Scientist: The binder, a nanobody, covers a mostly helical surface of the bacterial ribonuclease VapC, where leucines and valines lie among arginines and glutamates.

The target is: MTRYLLDSNELINFARGREPFAIRIRDLLESGEEVGVSPVCVAEFLSNLPPERRSRWVELLLGLTVWPLSFEDGVQAGIYRYEAARSGRPLSTPDTLIAATAHRVNAIVVTENLKDFPMPGVRVMSLAEG

The starting binder is: QVQLQESGGGLVQAGGSLRLSCAASGRILSHFVFGWFRQAPGTEREFVAAIKWSGDLTYYADSVKGRFTISIDKAKNTVYLQMNSLKPEDTAVYYCAALDVLYGSLPSDYWGQGTQVTVSS

Folding the sequences together gives this model.
């Protein structure tokens, strides 16, 4: 069983049925792989949606794995951000938190923006390129 | 496909308790999410609570937090809603629902027939 952590854009792709992302994520779930998100992704996802169907969107998110943030994730995210800035590639706090959680739970970050996840020891993949 | 049947509704005085049951039949998968919704006359159906079939994640509407508890008995394929400290504003038809997350953009919803809960003052 392999763990896949969707970044916020990939979660939106799944929720909106955007292909090829939606079918490829569905295939992972049907094959018994673990697909999930961090609370960072949940917050970003809901912030982009109007409130009239909010409870239904929360129900969808409950169907995925949700890995809670930890103090250790915060420490690791801070280290990722510091090191990236010193090598000339500033990273956002949301992305560094996502990466830190993925590293801690041994999940692959699923993203179409591979360059946003250069952190050491963080595995990444794109669904568009396979 | 999933079929849902609610039971446990009735008349209760304010401050009392009821436990609703939702018996599920058919193929239930780990990615299903079960929920309770309610509808009072002249209002829109509103969310009450939801639970992941694995049982480890729940979510509640603010109006019921601390009073209602959603739970699962996997051996009986049954979802429960324990309702405590009932108020007249909890009076509604309560519906059990299931969502298959695999179809996120076009969710397949399954609904029960509903069970009436009436809270008298």

Numbering is sequential along each chain, with no antibody scheme. How do the two fit together?

Colleague: Every structure and outcome here is computed, and none is measured. The binder's CDR1, CDR2 and framework cover the target from S55 to V66. CDR3 shares that stretch and also reaches the target's A15, R16, R26, L29 and E30.

Scientist: The first trial combines V33D, L57Y and L102S. Are they predicted to hurt binding?

Colleague: Yes, badly, and no reliable pose emerges. In the starting binder, V33 of CDR1 rests on the target's E59 and L62, L57 of CDR2 on L62 and V66, and L102 of CDR3 on R26, L29 and E30. Aspartate near E59 may be repelled, but the three effects can't be separated.

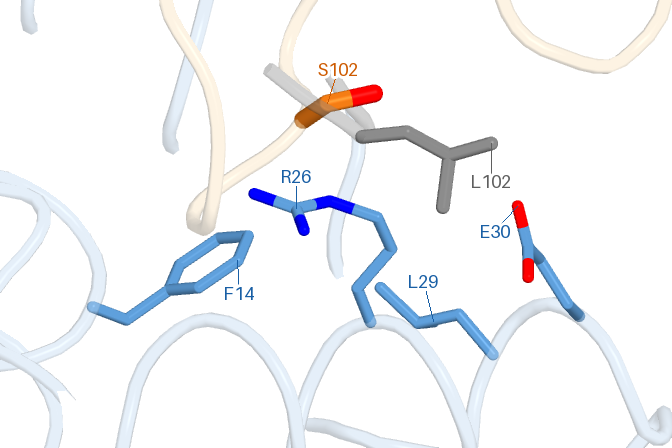
L102S near the target's R26, L29 and E30, overlaid on the earlier pose, with the old side chain gray, the new one orange and target residues blue. Here and below, any dashes link polar atoms that lie close in one sampled model; a bond that most other predictions lack is treated as absent in the text.

Scientist: What do Y59V, L99G and D109I do to the modelled strength of the complex?

Colleague: They weaken it greatly, leaving the binder's position uncertain. The mutations remove a CDR2 tyrosine lying against the target's V58, a CDR3 leucine against E59, and CDR3's salt bridge to R56. Any of those losses could matter.

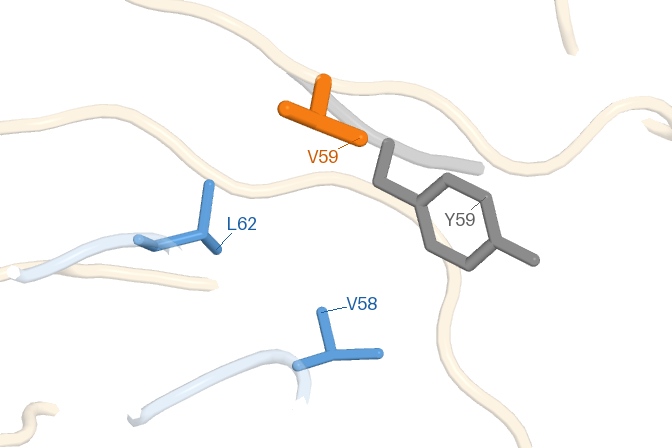
Y59V beside the target's V58 and L62.

Scientist: Is the variant with V33H and S105I expected to bind more tightly than the best design so far?

Colleague: No, far more weakly, with no trustworthy pose. Histidine may crowd the binder's V33 site beside the target's E59 and L62. In CDR3, S105 touches the target's R16 and makes a backbone hydrogen bond to A15, which a branched isoleucine might disturb.

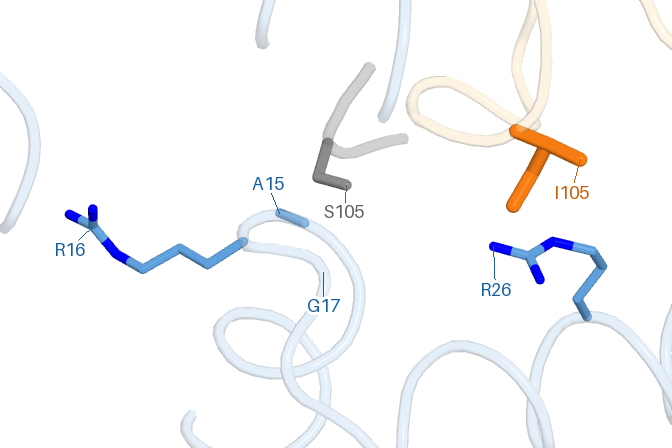
S105I near the target's A15, R16 and G17, overlaid on the earlier pose.

Scientist: Will V33Y with Y59L let the binder engage the target more strongly?

Colleague: No, much less strongly by prediction, and the fit is unresolved. The binder gains a large ring where valine meets the target's E59 and L62, and loses the ring covering V58. Both spots stay largely hydrophobic, so shape may be the problem.

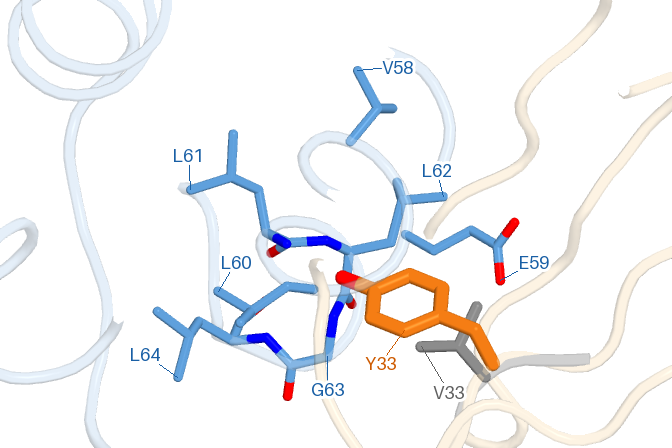
V33Y near the target's E59, L62 and G63, overlaid on the earlier pose.

Scientist: Up, down or flat: predicted binding after V101L and Y103W?

Colleague: Far down, without a convincing pose. Both are in CDR3, where V101 nestles against the target's L60 and G63, and Y103 only grazes R26. Glycine lets a partner come close to the helix, so the longer leucine may not fit, though tryptophan could also be responsible.

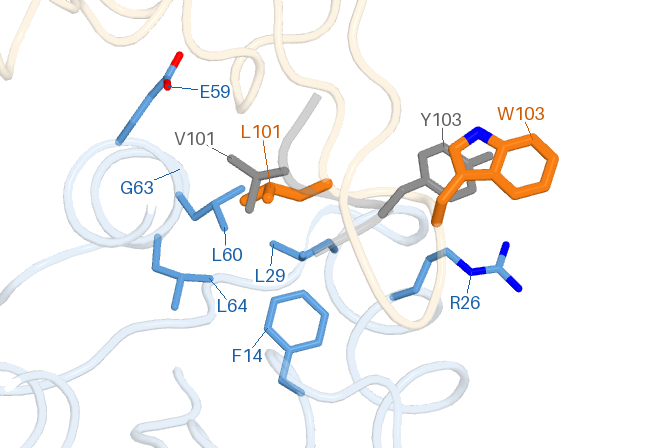
V101L and Y103W with the target's R26, L60 and G63.

Scientist: Do A50I, L57A and Y103I hurt computed binding?

Colleague: Yes, severely, and the binder finds no clear placement. Its A50, in CDR2, just brushes the target's E59 and L62, so isoleucine adds bulk there. Alanine at 57 gives up most of the side chain covering L62 and V66, while Y103 has little contact to lose.

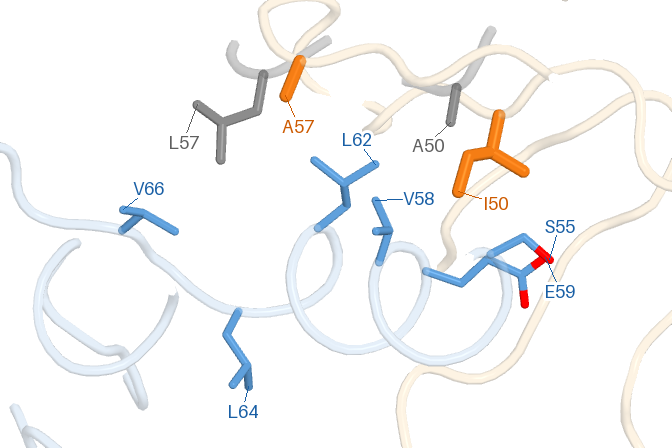
A50I and L57A with the target's E59, L62 and V66.

Scientist: What do V33A and L102S do to the strength of the complex?

Colleague: They weaken it sharply in the prediction, with no dependable pose. Both shrink a hydrophobic side chain, one facing the target's E59 and L62, the other R26, L29 and E30. This pair can't tell us which loss matters.

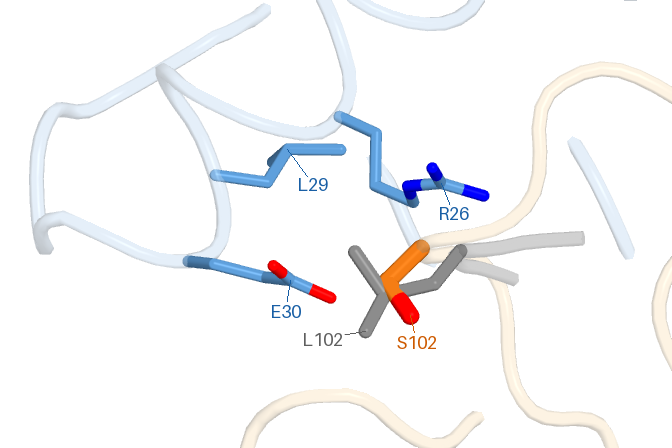
L102S beside the target's R26, L29 and E30.

Scientist: Does the variant with K52N and D109Y bind more tightly than the best design so far?

Colleague: Yes, it is predicted to bind far more tightly, and both mutations carry forward. In CDR2, N52 keeps lysine's contact with the target's L62, while the hydrogen bond moves from the backbone of L64 to that of L62. Y109 gives up the salt bridge to the target's R56, but lies against R56 and E59 and hydrogen-bonds to E59.

Elsewhere, the binder's A50 meets E59 and its G104 backbone bonds to R56, while its V101 leaves L60. Tyrosine plausibly suits this spot by covering the side-chain carbons while offering E59 a hydroxyl, but the credit belongs to the pair.

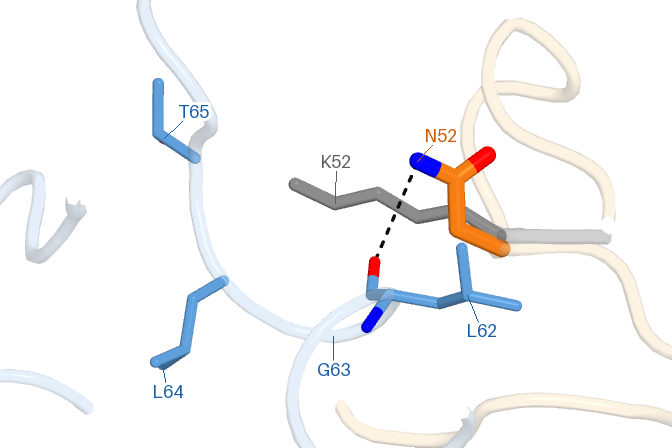
K52N beside the target's L62, G63 and L64.

Scientist: Will V33N, L99I and S105D let that new binder engage more strongly?

Colleague: No, the prediction is far weaker and the pose unreliable. Asparagine puts a polar group against the target's L62, isoleucine reshapes the contact with E59, and aspartate brings charge near R16. That last pairing sounds attractive, but it doesn't rescue the combination.

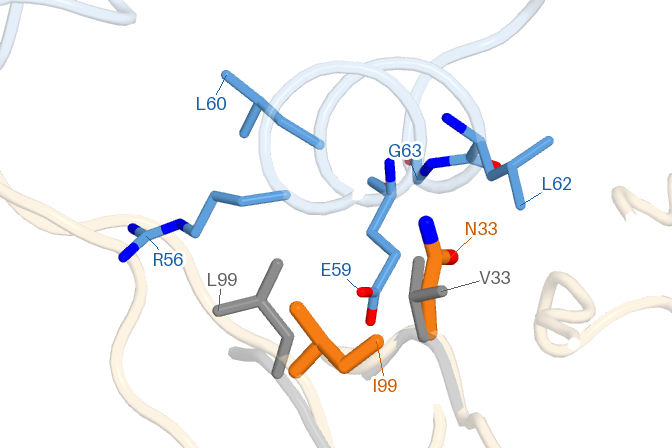
V33N and L99I near the target's E59 and L62, overlaid on the earlier pose.

Scientist: Up, down or flat: binding after N52V, L102P and G104I?

Colleague: Steeply down in the model, with no settled pose. Valine lacks the amide with which the binder's N52 can bond to the target's L62 backbone. Proline and isoleucine could both constrain CDR3, where L102 covers the target's R26, L29 and E30 and the G104 backbone bonds to R56.

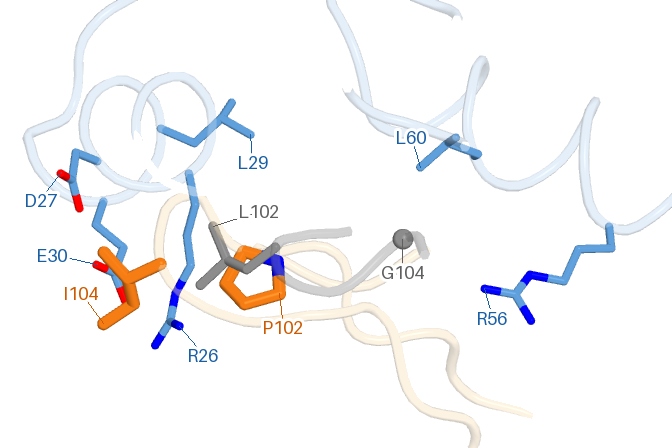
L102P and G104I near the target's R26, L29, E30 and R56, overlaid on the earlier pose.

Scientist: Are L57Y, Y59L and Y109E expected to hurt binding?

Colleague: Yes, heavily, and no credible pose remains. The first two reshape CDR2's cover over the target's V58, L62 and V66. The third replaces the tyrosine bonded to the target's E59 with a negative charge that may repel it.

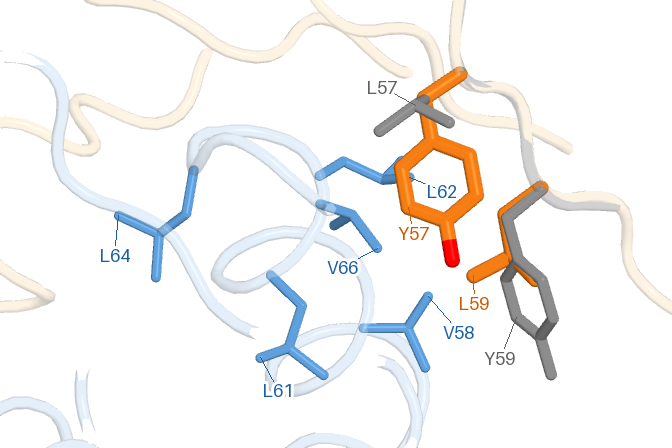
L57Y and Y59L near the target's V58, L62 and V66, overlaid on the earlier pose.

Scientist: What do L99I and L102S do to the strength of the complex?

Colleague: They strengthen it in the prediction, and both are kept. I99 still lies against the target's E59, while S102 keeps only L29 of leucine's three partners. The interface shifts: the binder's Y59 meets S55, its V101 regains L60 and its S105 backbone bonds to R56, while its V33, F37 and A50 leave E59.

The contacts don't clearly explain the gain. Both mutations appear in earlier, much weaker variants, always alongside a change at binder position 33, so their value seems to depend on context.

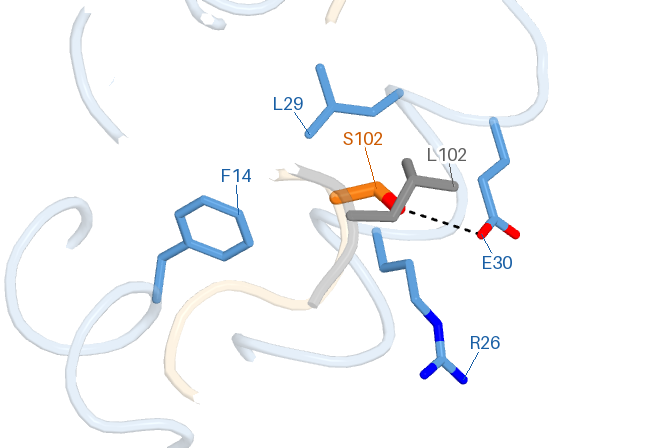
L102S beside the target's F14, R26, L29 and E30.

Scientist: Does the binder with L29Y, T58S and Y103R bind more tightly than the best design so far?

Colleague: Yes, more tightly by prediction, and all three carry forward. The binder's position 29, in CDR1, has no lasting target contact before or after, and its position 58, in CDR2, only skims L62. R103 trades tyrosine's packing on the target's R26 for a like charge nearby, normally a liability. The binder's S102 gains contact with E30, but the cause of the improvement is unclear.

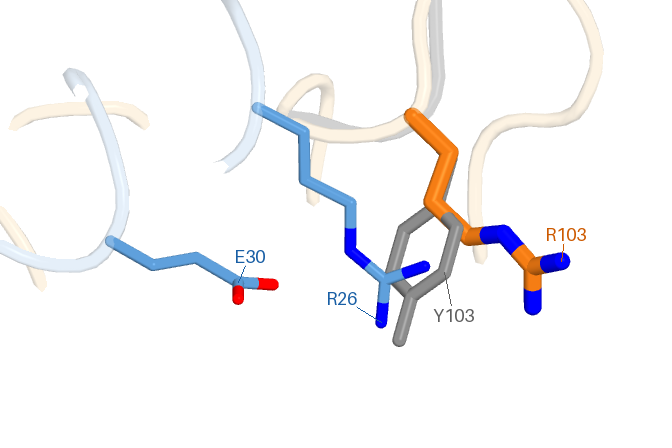
Y103R beside the target's R26 and E30.

Scientist: Will V101A, S102D and S105V let the binder engage more strongly?

Colleague: No, modelled binding is much weaker, with no secure pose. Alanine offers less to the target's L60 and G63, and valine adds branching beside R16. The binder's S102 hydrogen-bonds to the target's E30, so aspartate there would probably turn attraction into repulsion.

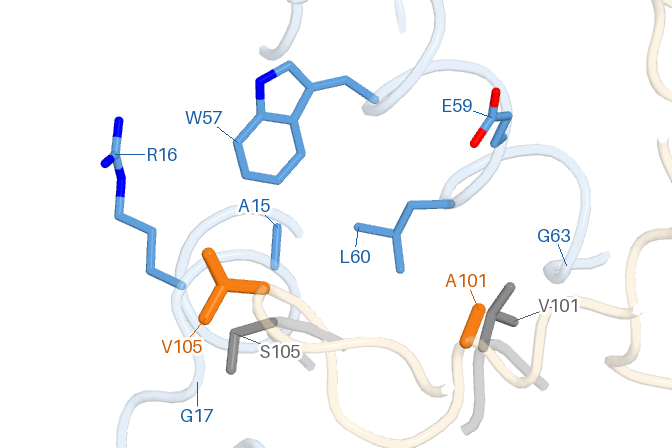
S105V and V101A with the target's R16, L60 and G63.

Scientist: Up, down or flat: predicted binding after G104L and S105N?

Colleague: Essentially flat, so neither is kept. Where glycine hardly reaches the target's F14, A15 and L60, leucine settles against all three and W57. N105 keeps R16 and adds G17, while the binder's S102 gains R26 and its P107 gains L60. But its F47 loses S55, I99 loses E59 and S102 loses L29, so gains and losses may cancel.

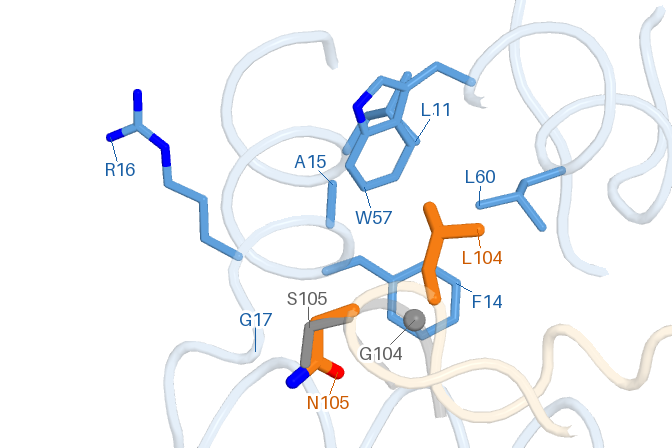
G104L and S105N with the target's F14, A15, R16, G17, W57 and L60.

Scientist: Do I99S and S105R hurt binding?

Colleague: Yes, predicted binding is weaker. S99 loses isoleucine's hold on the target's E59, and R105 touches G17 instead of R16, perhaps avoiding the like charge. The binder's S102 also loses its packing and hydrogen bond with E30. New contacts from its A50 to E59, N52 to the L62 backbone and L106 to R53 apparently don't compensate.

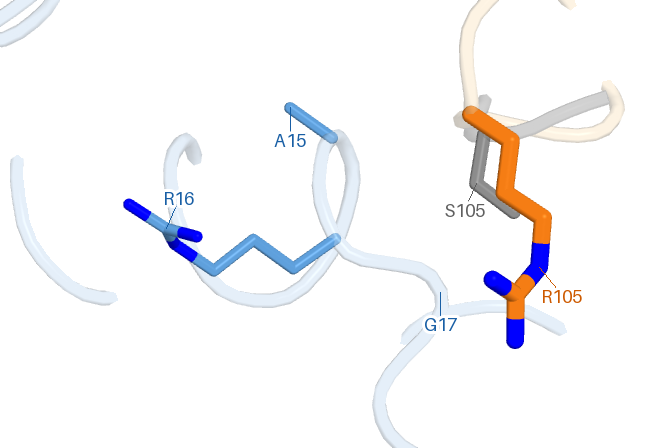
S105R beside the target's A15, R16 and G17.

Scientist: What do V33I, V101D and R103H do to the computed strength of the complex?

Colleague: They weaken it drastically, leaving the pose in doubt. Isoleucine enlarges the side chain facing the target's L62, and histidine should ease the like-charge encounter with R26. Aspartate against L60 and G63 would bury a charge, a plausible cause that this trial doesn't isolate.

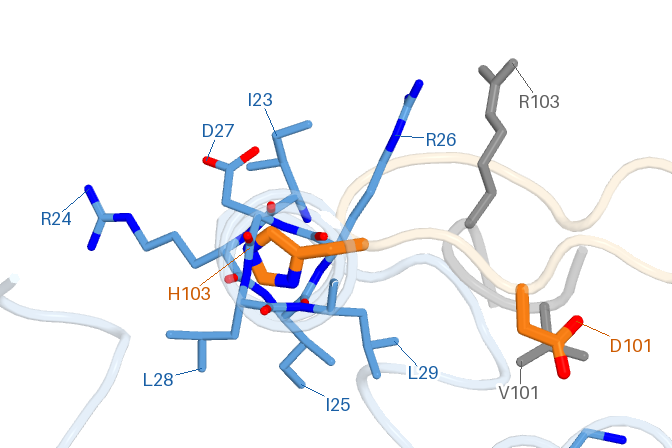
V101D and R103H near the target's R26, L29 and L60, overlaid on the earlier pose.

Scientist: Which design comes out best overall?

Colleague: The one carrying L29Y, K52N, T58S, L99I, L102S, Y103R and D109Y. It is predicted to bind far better than the start, with a confidently modelled interface.

Its sequence is: QVQLQESGGGLVQAGGSLRLSCAASGRIYSHFVFGWFRQAPGTEREFVAAINWSGDLSYYADSVKGRFTISIDKAKNTVYLQMNSLKPEDTAVYYCAAIDVSRGSLPSYYWGQGTQVTVSS

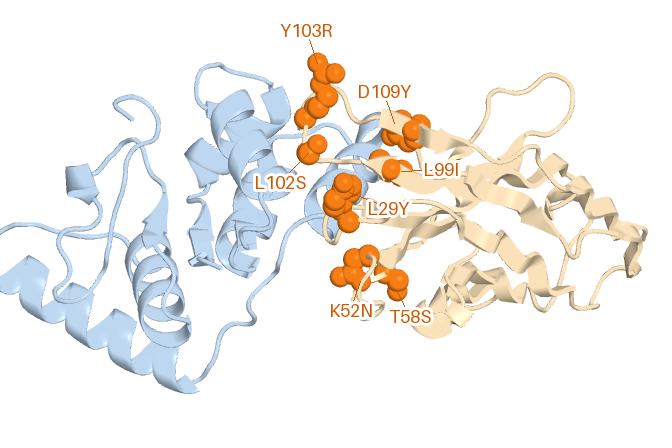
The whole final complex, with the target pale blue, the binder pale orange and side chains that differ from the start as orange spheres.

Scientist: So what does this target want from a binder?

Colleague: The predictions favor close hydrophobic cover from the target's S55 to V66. On the binder, that means V33 and the small polar N52 against L62, L57 against V66, F47 and Y59 over S55, V101 against L60 and G63, and an aliphatic residue at 99 against E59. They also favor neutral hydrogen-bond donors facing the target's glutamates: Y109 for E59 and S102 for E30. The binder's H31 helps cover the target's L29 and E30, and its small S105 meets R16.

They disfavor acidic residues near those glutamates or the hydrophobic patch, and extra packing at binder position 104 brings no net gain when paired with S105N. Every variant replacing the binder's V33, L57, Y59 or V101 is predicted to bind far worse. Each also carries other mutations, so keeping those residues is a cautious inference.